Scientist: Much of this site on organic hydroperoxide resistance protein is loop, with exposed backbone and charged groups beside hydrophobic side chains. How does a helical minibinder cover such a surface and repay the cost of stripping away its water?

The target is: MSIKSAVYTAHAHTTGGRTGTSKTDDGRLEVTLDTPKAMGGNDGPGTNPEQLFAAGYSACFLGALKAVARGEKVKIPDEATIDASVSFGENANEGAKGFNIAVELKVTLPGFDKAQAEDLVHKAHEVCPYSNATRGNVDVKLSVA

The starting binder, 91 residues long, is: SNKSPKEIEEEFEHMRLQHKFVYQELLGAKADVEANGKSEQSKKSLDKYSIGIDNFAKDADEMAKDKEEYGKKAQKRVEEMRALLAEIRNL

Predicted starting complex, target first:
């Protein structure tokens, strides 16, 4: 079991896959999906699962950074940012099939020296739900700007 | 422009991945139409991938100028995707 019990459950309804729509039951997220030209799609204005993953992971990771910093009585500045990159490609795992993703999270922490920032980033990576979900299966590269 | 053999190989491999992805999406669309019938969404999906397949045809023709064997292989995959697309539209 990945969790002991659920605190919150989000619900999404998706039709058409990468060429359709996805909408949450509460209307907070409503998107049209298109496949980018690089993947052989129509290159329309809709989003894609890679962008959604990048947005979700970067938001989650910044939250984890703030939580870790709070426990150490350090404040994350309002100017702090995470630049996430999510790559799509053929699965490179030995014996694997299909496609996979790889992630880079580039963290900017104004006012922190590199060693301090790297320590916080490492600790955030230990507790972030997306980091726990990806560990051992998806390459996640962490860096400090 | 004169592409190196390595650049041609990398481009051809990238085309293979694009073709593999779209072909799998078309097979998914076929299964959906077979199970649920045609819909506004299935038509929209096929129209969207048709645009990409047309771009693949142009890319395959350009590849043939660089390496005829690779261009012909790419053109054959495009023909297969178009045939599958037409099959789905006629279900």
């Amino acid at each position: 079991m990945s969790i002991k019990s659920a605190v919150y459950t989000a619900h999404a309804h998706t039709t058409g896959g990468r060429t359709g729509t996805s909408k949450t039951d509460d209307g907070r997220l409503e998107v049209t999906l298109d496949t980018p030209k690089a993947m052989g799609g129509n290159d329309g204005p809709g989003t894609n699962p890679e962008q959604l993953f990048a947005a979700g992971y970067s938001a989650c990771f910044l939250g984890a950074l703030k939580a870790v910093a709070r426990g150490e009585k350090v404040k994350i500045p309002d100017e702090a940012t995470i630049d996430a990159s999510v790559s799509f490609g053929e699965n490179a795992n030995e014996g694997a099939k299909g496609f996979n993703i790889a992630v880079e999270l580039k963290v900017t922490l104004p006012g922190f020296d590199k060693a301090q920032a790297e320590d916080l980033v490492h600790k955030a990576h230990e507790v972030c739900p997306y980091s726990n979900a990806t560990r051992g299966n998806v390459d996640v590269k962490l860096s400090v700007a | 422009s004169n592409k190196s053999p390595k650049e041609i190989e990398e481009e051809f491999e990238h085309m293979r991945l694009q073709h593999k992805f779209v072909y799998q999406e078309l097979l998914g669309a076929k299964a959906d139409v077979e199970a649920n019938g045609k819909s506004e969404q299935s038509k929209k999906s096929l129209d969207k991938y048709s645009i990409g397949i047309d771009n693949f045809a142009k890319d395959a023709d350009e590849m043939a100028k660089d390496k005829e064997e690779y261009g012909k292989k790419a053109q054959k995959r495009v023909e297969e995707m178009r045939a599958l697309l037409a099959e789905i539209r006629n279900l």

Colleague: We can examine that edit by edit. All the structures and binding changes here are computed predictions, and none is a measurement.

Scientist: Leu17, in the binder's first helix, rests against target Glu90. Is the L17V mutant predicted to outperform the starting design?

Colleague: Yes, it is, and it becomes the running best. Val17 only grazes target Glu90 and Phe99, and binder Phe21 loses contact with target Thr35. These contacts don't explain the gain.

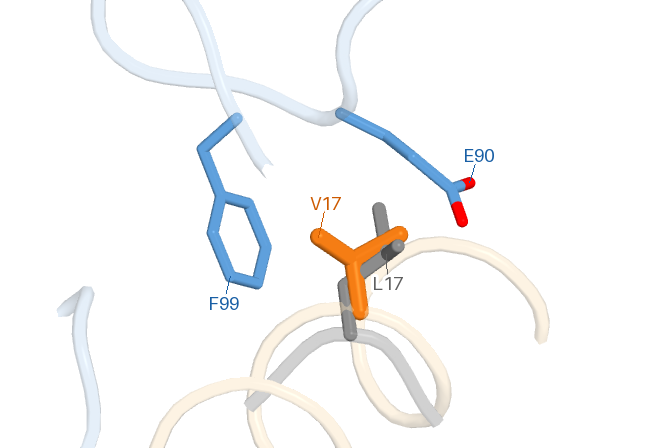
L17V beside target Glu90 and Phe99, with the old side chain gray, the new one orange and target residues blue. Only one of the repeated predictions is pictured each time, with dashes for its possible hydrogen bonds; the text follows the consensus of the predictions, so the two can differ.

Scientist: Ile51, in the binder's second helix, lies against target Asn42. Would I51N improve predicted binding?

Colleague: No, it's a setback, so Ile51 stays. Asn51 hardly reaches that asparagine, and binder Lys48 loses its hydrogen bond to the target's Thr19 backbone. Isoleucine probably offers the loop a better surface to rest on.

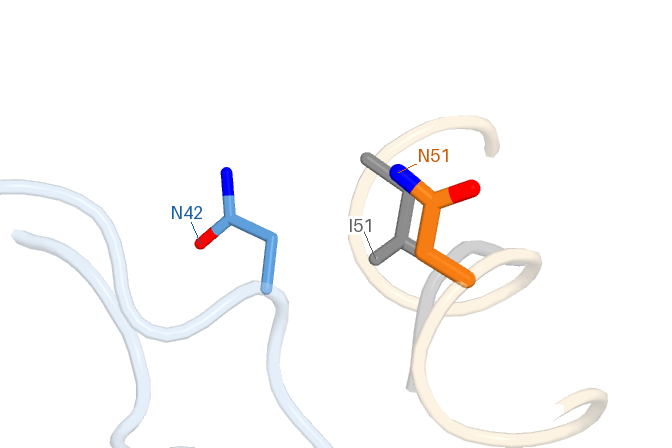
I51N beside target Asn42.

Scientist: In the first helix, binder Val22 touches target Gly40, while binder Gly28 has no steady partner. Is predicted binding lost with V22Q/G28A?

Colleague: No, there's a large gain, and both edits are carried forward. Gln22 keeps the contact with Gly40 and hydrogen-bonds to its backbone, while Ala28 stays off the target. Binder Gln18 gains contact with target Met39 and Gly40, and binder Asn55 bonds to the target's Gly41 backbone. Satisfying exposed backbone plausibly helps, though neither edit is tested alone.

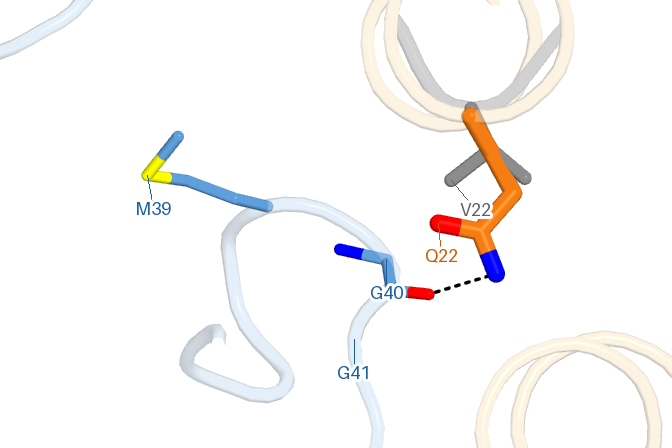
V22Q beside target Met39, Gly40 and Gly41.

Scientist: In the second helix, binder Ser45 hydrogen-bonds to target Thr19, and binder Gly52 skims target Gly40, Gly41 and Asn42. Does S45E/G52L outperform the running best in the predictions?

Colleague: No, it underperforms by a wide margin and is dropped. The mutant has no reliably predicted placement, so there are no new contacts to interpret. Leucine may crowd the loop, or the serine's bond may be missed.

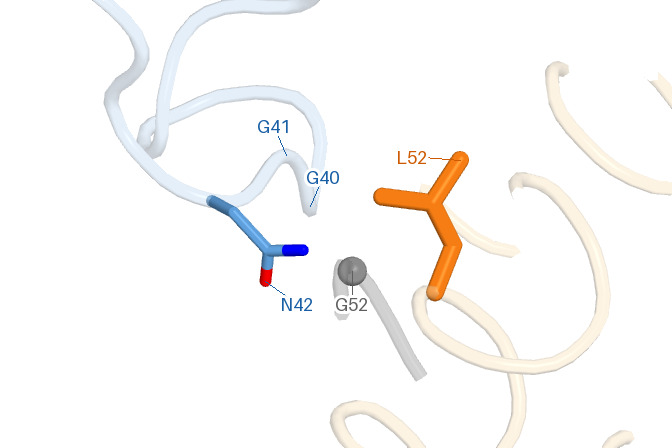
G52L with target Gly40, Gly41 and Asn42.

Scientist: Binder Gln22 bonds to the target's Gly40 backbone. Binder Gln41, in the second helix, touches target Thr15 and Gly16 and bonds to the Thr19 backbone. Would Q22M/Q41N be a predicted improvement?

Colleague: No, a large setback, and both glutamines stay. Met22 only brushes target Gly40, and Asn41 only brushes target Thr15. Methionine lacks the amide and asparagine has less reach, which could explain the lost backbone bonds, but I can't divide the blame.

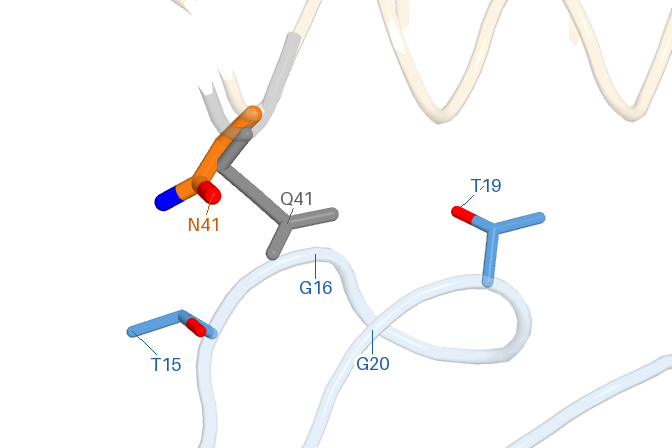
Q41N beside target Thr15, Gly16, Thr19 and Gly20.

Scientist: Binder Gly52 sits lightly against the target loop, and nearby Asn55 bonds to the backbone of target Gly41. Is predicted binding lost with G52R/N55D?

Colleague: Yes, it declines sharply, and neither edit is kept. Arg52 hydrogen-bonds to target Thr35 and presses on Gly40 and Gly41, but Asp55 has no steady contact, and binder Gln18 loses packing against target Ala38 and Gly40. The arginine may make its contacts at the expense of the first helix's fit.

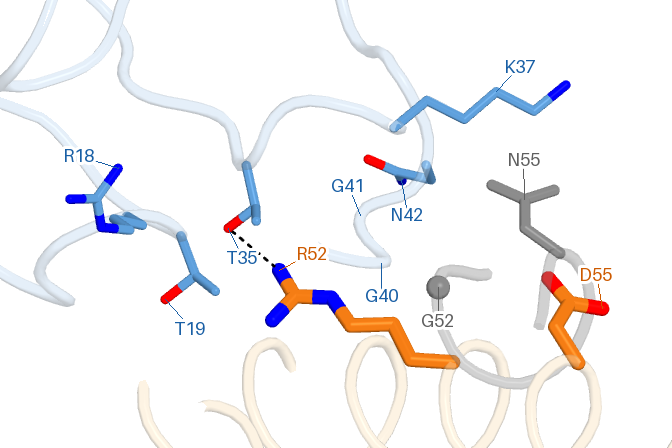
G52R/N55D with target residues including Thr35, Gly40, Gly41 and Asn42.

Scientist: N55L/A74V replaces that same backbone-bonding asparagine, along with an alanine in the binder's third helix that has no steady target contact. Is it expected to outperform the running best?

Colleague: Yes, it does better, and both edits are kept. Leu55 gives up the hydrogen bond and settles against target Asn42, while Val74 remains off the interface. Nonpolar packing may be worth more here than a bond that competes with water, although Val74 could contribute indirectly.

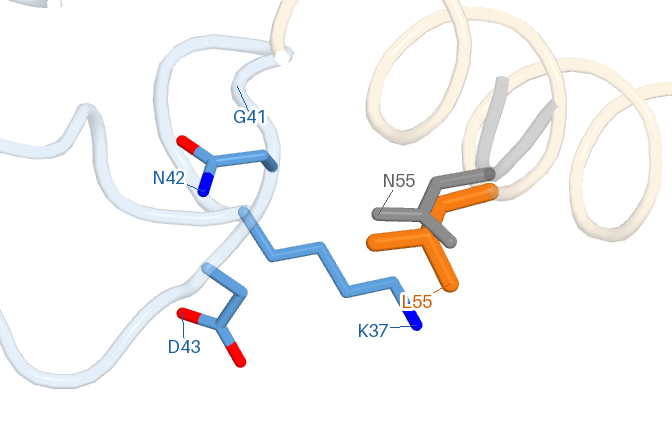
N55L beside target Lys37, Gly41, Asn42 and Asp43.

Scientist: Binder Ile51 leans on target Asn42, and its neighbor Gly52 just meets the same loop. Would switching to I51E/G52M improve modelled binding?

Colleague: No, it's a large setback, and the running best stands. Glu51 scarcely touches Asn42, while Met52 lies against target Thr35 and Gly41. Binder Val17, Gln18 and Gln22 all lose some packing. Bulk at position 52 may be shifting the first helix, but removing Ile51 is also a suspect.

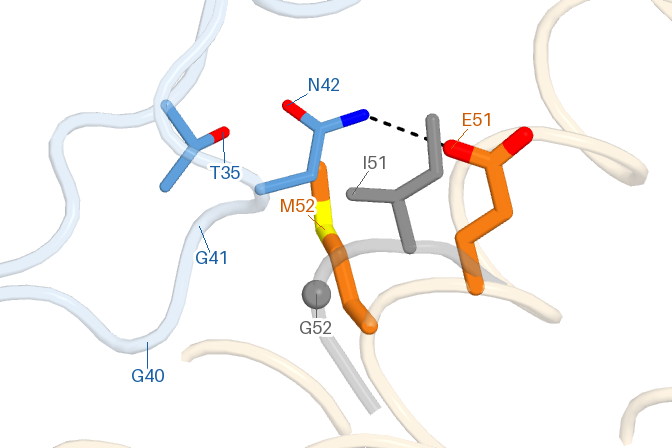
I51E/G52M beside target Thr35, Gly40, Gly41 and Asn42.

Scientist: Phe21, in the binder's first helix, nestles among target Arg18, Met39, Phe88 and Phe99, and binder Ser45 bonds to target Thr19. Is predicted binding lost with F21Q/S45Y?

Colleague: Yes, it falls steeply, so the mutant is set aside. No trustworthy arrangement of the complex emerges. A polar amide probably suits that largely hydrophobic patch poorly, and tyrosine may be too large for the serine's place.

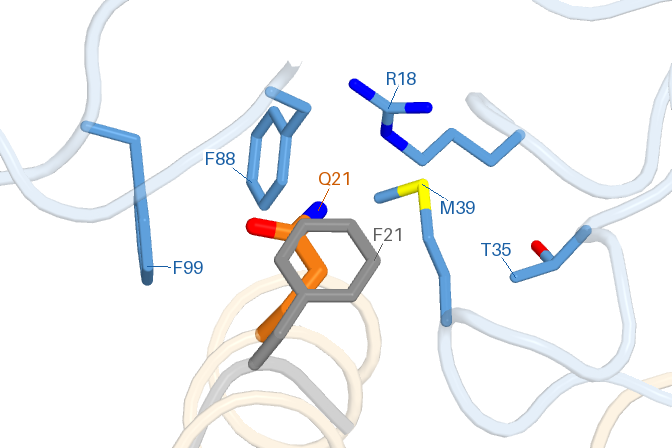
F21Q with target Arg18, Thr35, Met39, Phe88 and Phe99.

Scientist: Binder Gln18, in the first helix, bonds to the target's Ala38 backbone and lies along Ala38, Met39 and Gly40. Is Q18Y predicted to outperform the running best?

Colleague: No, it underperforms badly, and Gln18 stays. Tyrosine keeps the same contacts. Elsewhere, binder Gln41 loses target Thr15 and binder Ser45 gains packing against target Thr19. Those small shifts don't account for so large a drop.

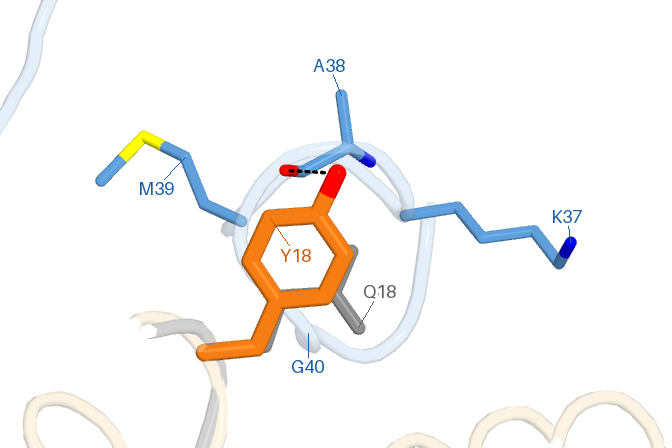
Q18Y beside target Lys37, Ala38, Met39 and Gly40.

Scientist: In the running best, binder Gln22 now bonds to the target's Met39 backbone while resting on Gly40. Would Q22R improve predicted binding?

Colleague: No, it's a setback, and Gln22 is retained. Arg22 bonds to the backbone of target Gly40 but loses the packing there. The position seems to favor a backbone bond and a close fit together, which glutamine supplies.

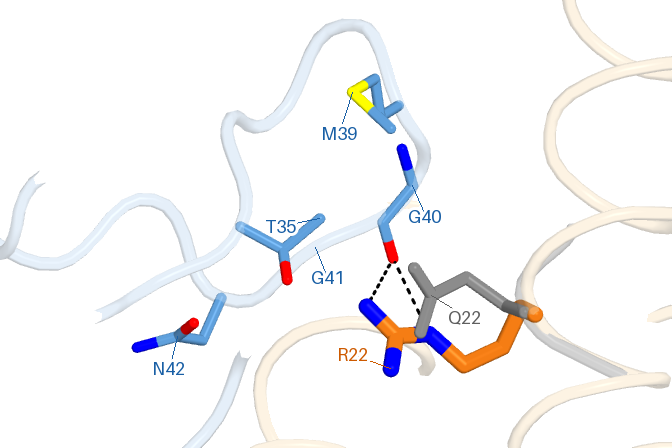
Q22R with target residues including Met39, Gly40 and Gly41.

Scientist: G52E changes only the binder glycine that skims target Gly40, Gly41 and Asn42. Is predicted binding lost?

Colleague: Yes, it declines greatly, so the glycine stays. Glu52 presses against target Gly40 and Gly41. Binder His14 gains a bond to the target's Ala38 backbone, but binder Gln18 loses its hold on Ala38, and Val17 loses target Glu90. This isolates position 52 and suggests that a side chain there pushes the partners out of register.

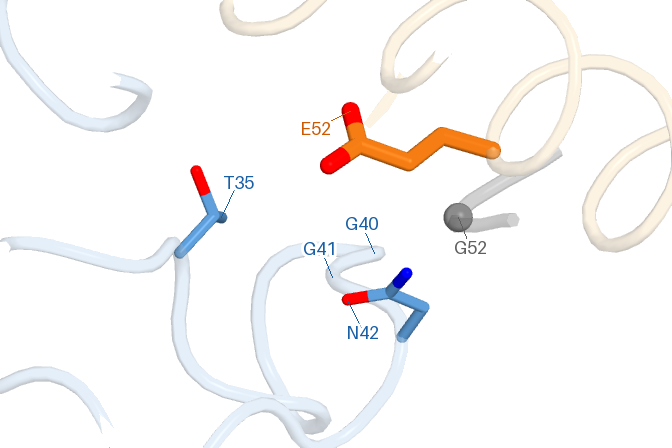
G52E beside target Thr35, Gly40, Gly41 and Asn42.

Scientist: Lys48, in the binder's second helix, forms a salt bridge with target Asp34, bonds to the backbones of target Thr19 and Leu33, and touches Thr19 and Asn42. Is K48R expected to outperform the running best?

Colleague: No, it underperforms and isn't kept. Arg48 preserves everything except the bond to Leu33. Lysine's compact ammonium group probably fits between these backbone oxygens better than a broad guanidinium, despite the identical charge.

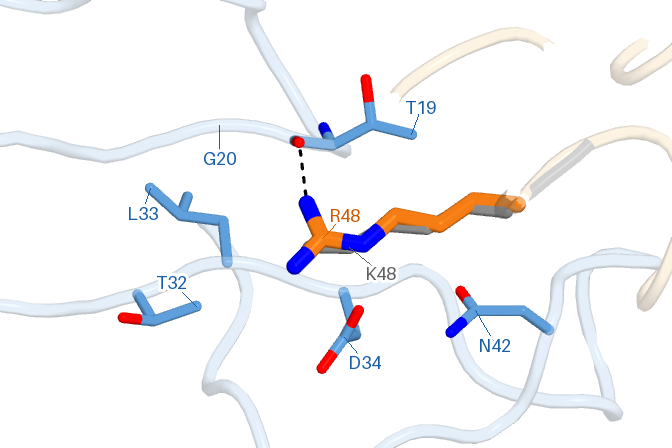
K48R with target residues including Thr19, Leu33, Asp34 and Asn42.

Scientist: Binder Val17 now rests on target Glu90, and binder Gly52 still skims the loop. Would V17L/G52N, which restores the original leucine, improve computed binding?

Colleague: No, a large setback, and both edits are dropped. Leu17 still touches Glu90, and Asn52 meets target Gly41 and bonds to the Asn42 backbone. Despite some new contacts elsewhere, binder Gln22 loses its grip on target Met39 and Gly40. That fits crowding at position 52, though the reversal at 17 may also cost something.

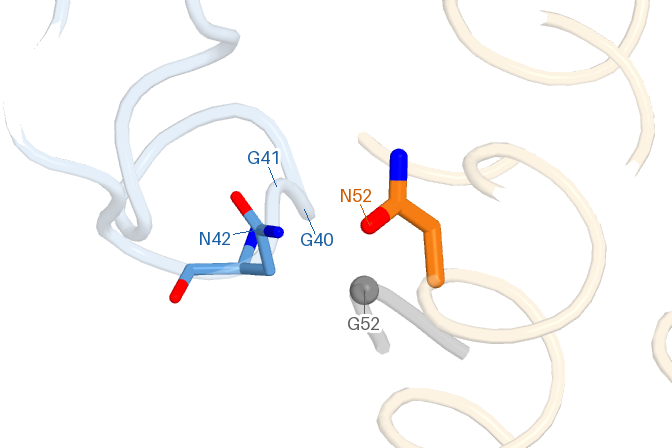
G52N beside target Gly40, Gly41 and Asn42.

Scientist: Binder Phe21 fills the hydrophobic patch, and binder Lys48 holds target Asp34 and the nearby backbone. Is predicted binding lost with F21I/K48A?

Colleague: Yes, it declines, and the running best is unchanged. Ile21 keeps target Met39, Phe88 and Phe99 but loses Arg18. Ala48 touches target Thr19 and Asn42 without the salt bridge or hydrogen bonds. Either edit could be responsible, and the surviving hydrophobic contact may limit the damage.

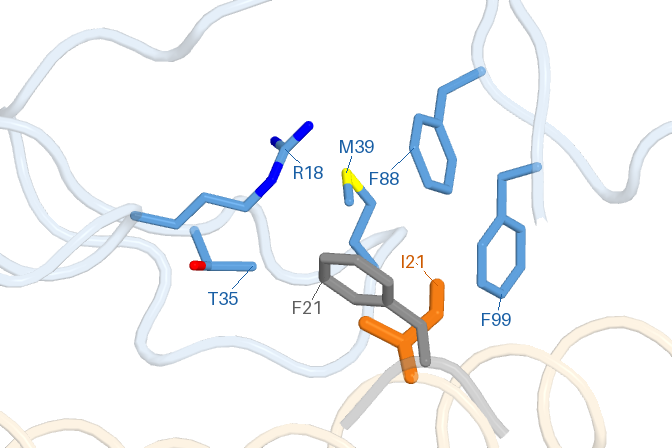
F21I beside target Arg18, Thr35, Met39, Phe88 and Phe99.

Scientist: Lys67 sits in a binder loop with no lasting target contact. Is K67N predicted to outperform the running best?

Colleague: No, it's on par, and Lys67 stays. Asn67 doesn't engage the target either, which is probably why little changes.

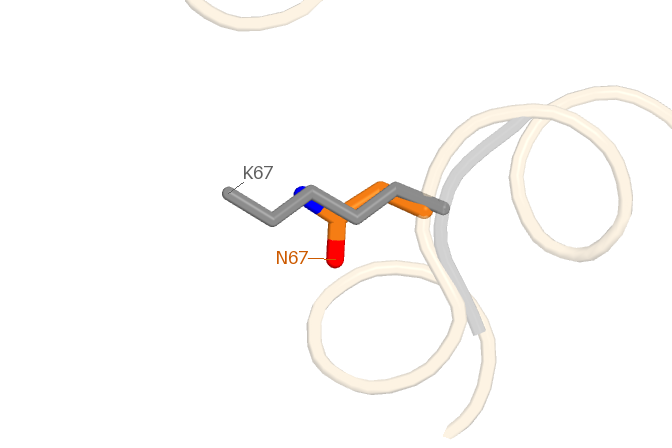
K67N, with no target residue close enough to be drawn.

Scientist: Binder Lys20, in the first helix, lies against target Glu90 and Phe99 and forms a salt bridge with the glutamate. Would K20M improve predicted binding?

Colleague: No, it's a lateral change and isn't adopted. Met20 touches both residues without the salt bridge, and binder Val17 loses its contact with Glu90. The charge pair may add little, or methionine's packing may compensate.

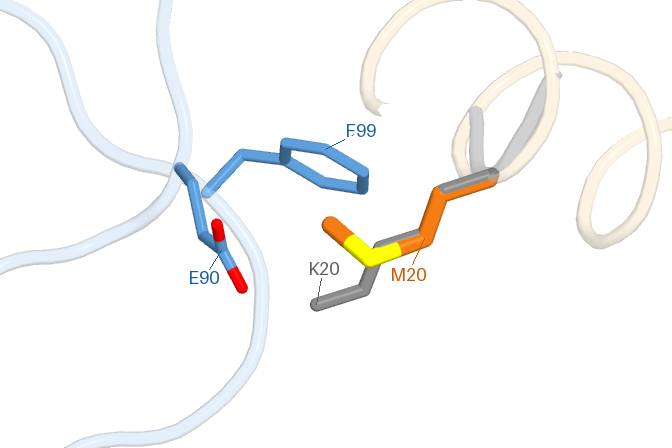
K20M beside target Glu90 and Phe99.

Scientist: Which design comes out best overall?

Colleague: The one carrying L17V/V22Q/G28A/N55L/A74V. It is predicted to bind far better than the start, and its interface is modelled with confidence.

Its sequence is: SNKSPKEIEEEFEHMRVQHKFQYQELLAAKADVEANGKSEQSKKSLDKYSIGIDLFAKDADEMAKDKEEYGKKVQKRVEEMRALLAEIRNL

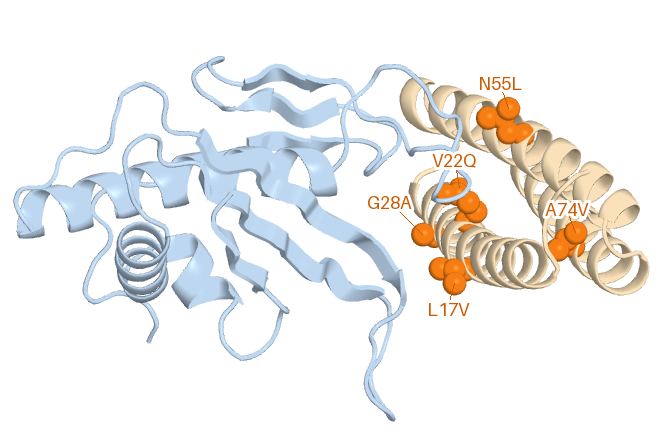
The whole final complex, with the target pale blue, the binder pale orange and the side chains that differ from the start as orange spheres.

Scientist: So what does this target want from a binder?

Colleague: The predictions favor polar side chains that fit closely against its loop backbone: binder Gln18 and Gln22 along target Ala38 to Gly40, and binder Lys48 at target Thr19, Leu33 and Asp34. Binder Gln41 and Ser45 add hydrogen bonds at target Thr19, though they are only changed in paired edits.

They also favor nonpolar packing, with binder Phe21 against target Met39, Phe88 and Phe99, and binder Ile51 and Leu55 against target Asn42. Of these, only Ile51 is tested alone. Valine is preferred to leucine at binder position 17, while position 20 accepts lysine or methionine. Binder Arg16 and Asp59 form salt bridges with target Glu90 and Lys37, respectively, but their value is untested.

The predictions argue against tyrosine at binder position 18, arginine at 22 or 48, and polar replacements at 51 and probably 21. Most consistently, they favor leaving glycine at 52, where the target's loop appears to need the room.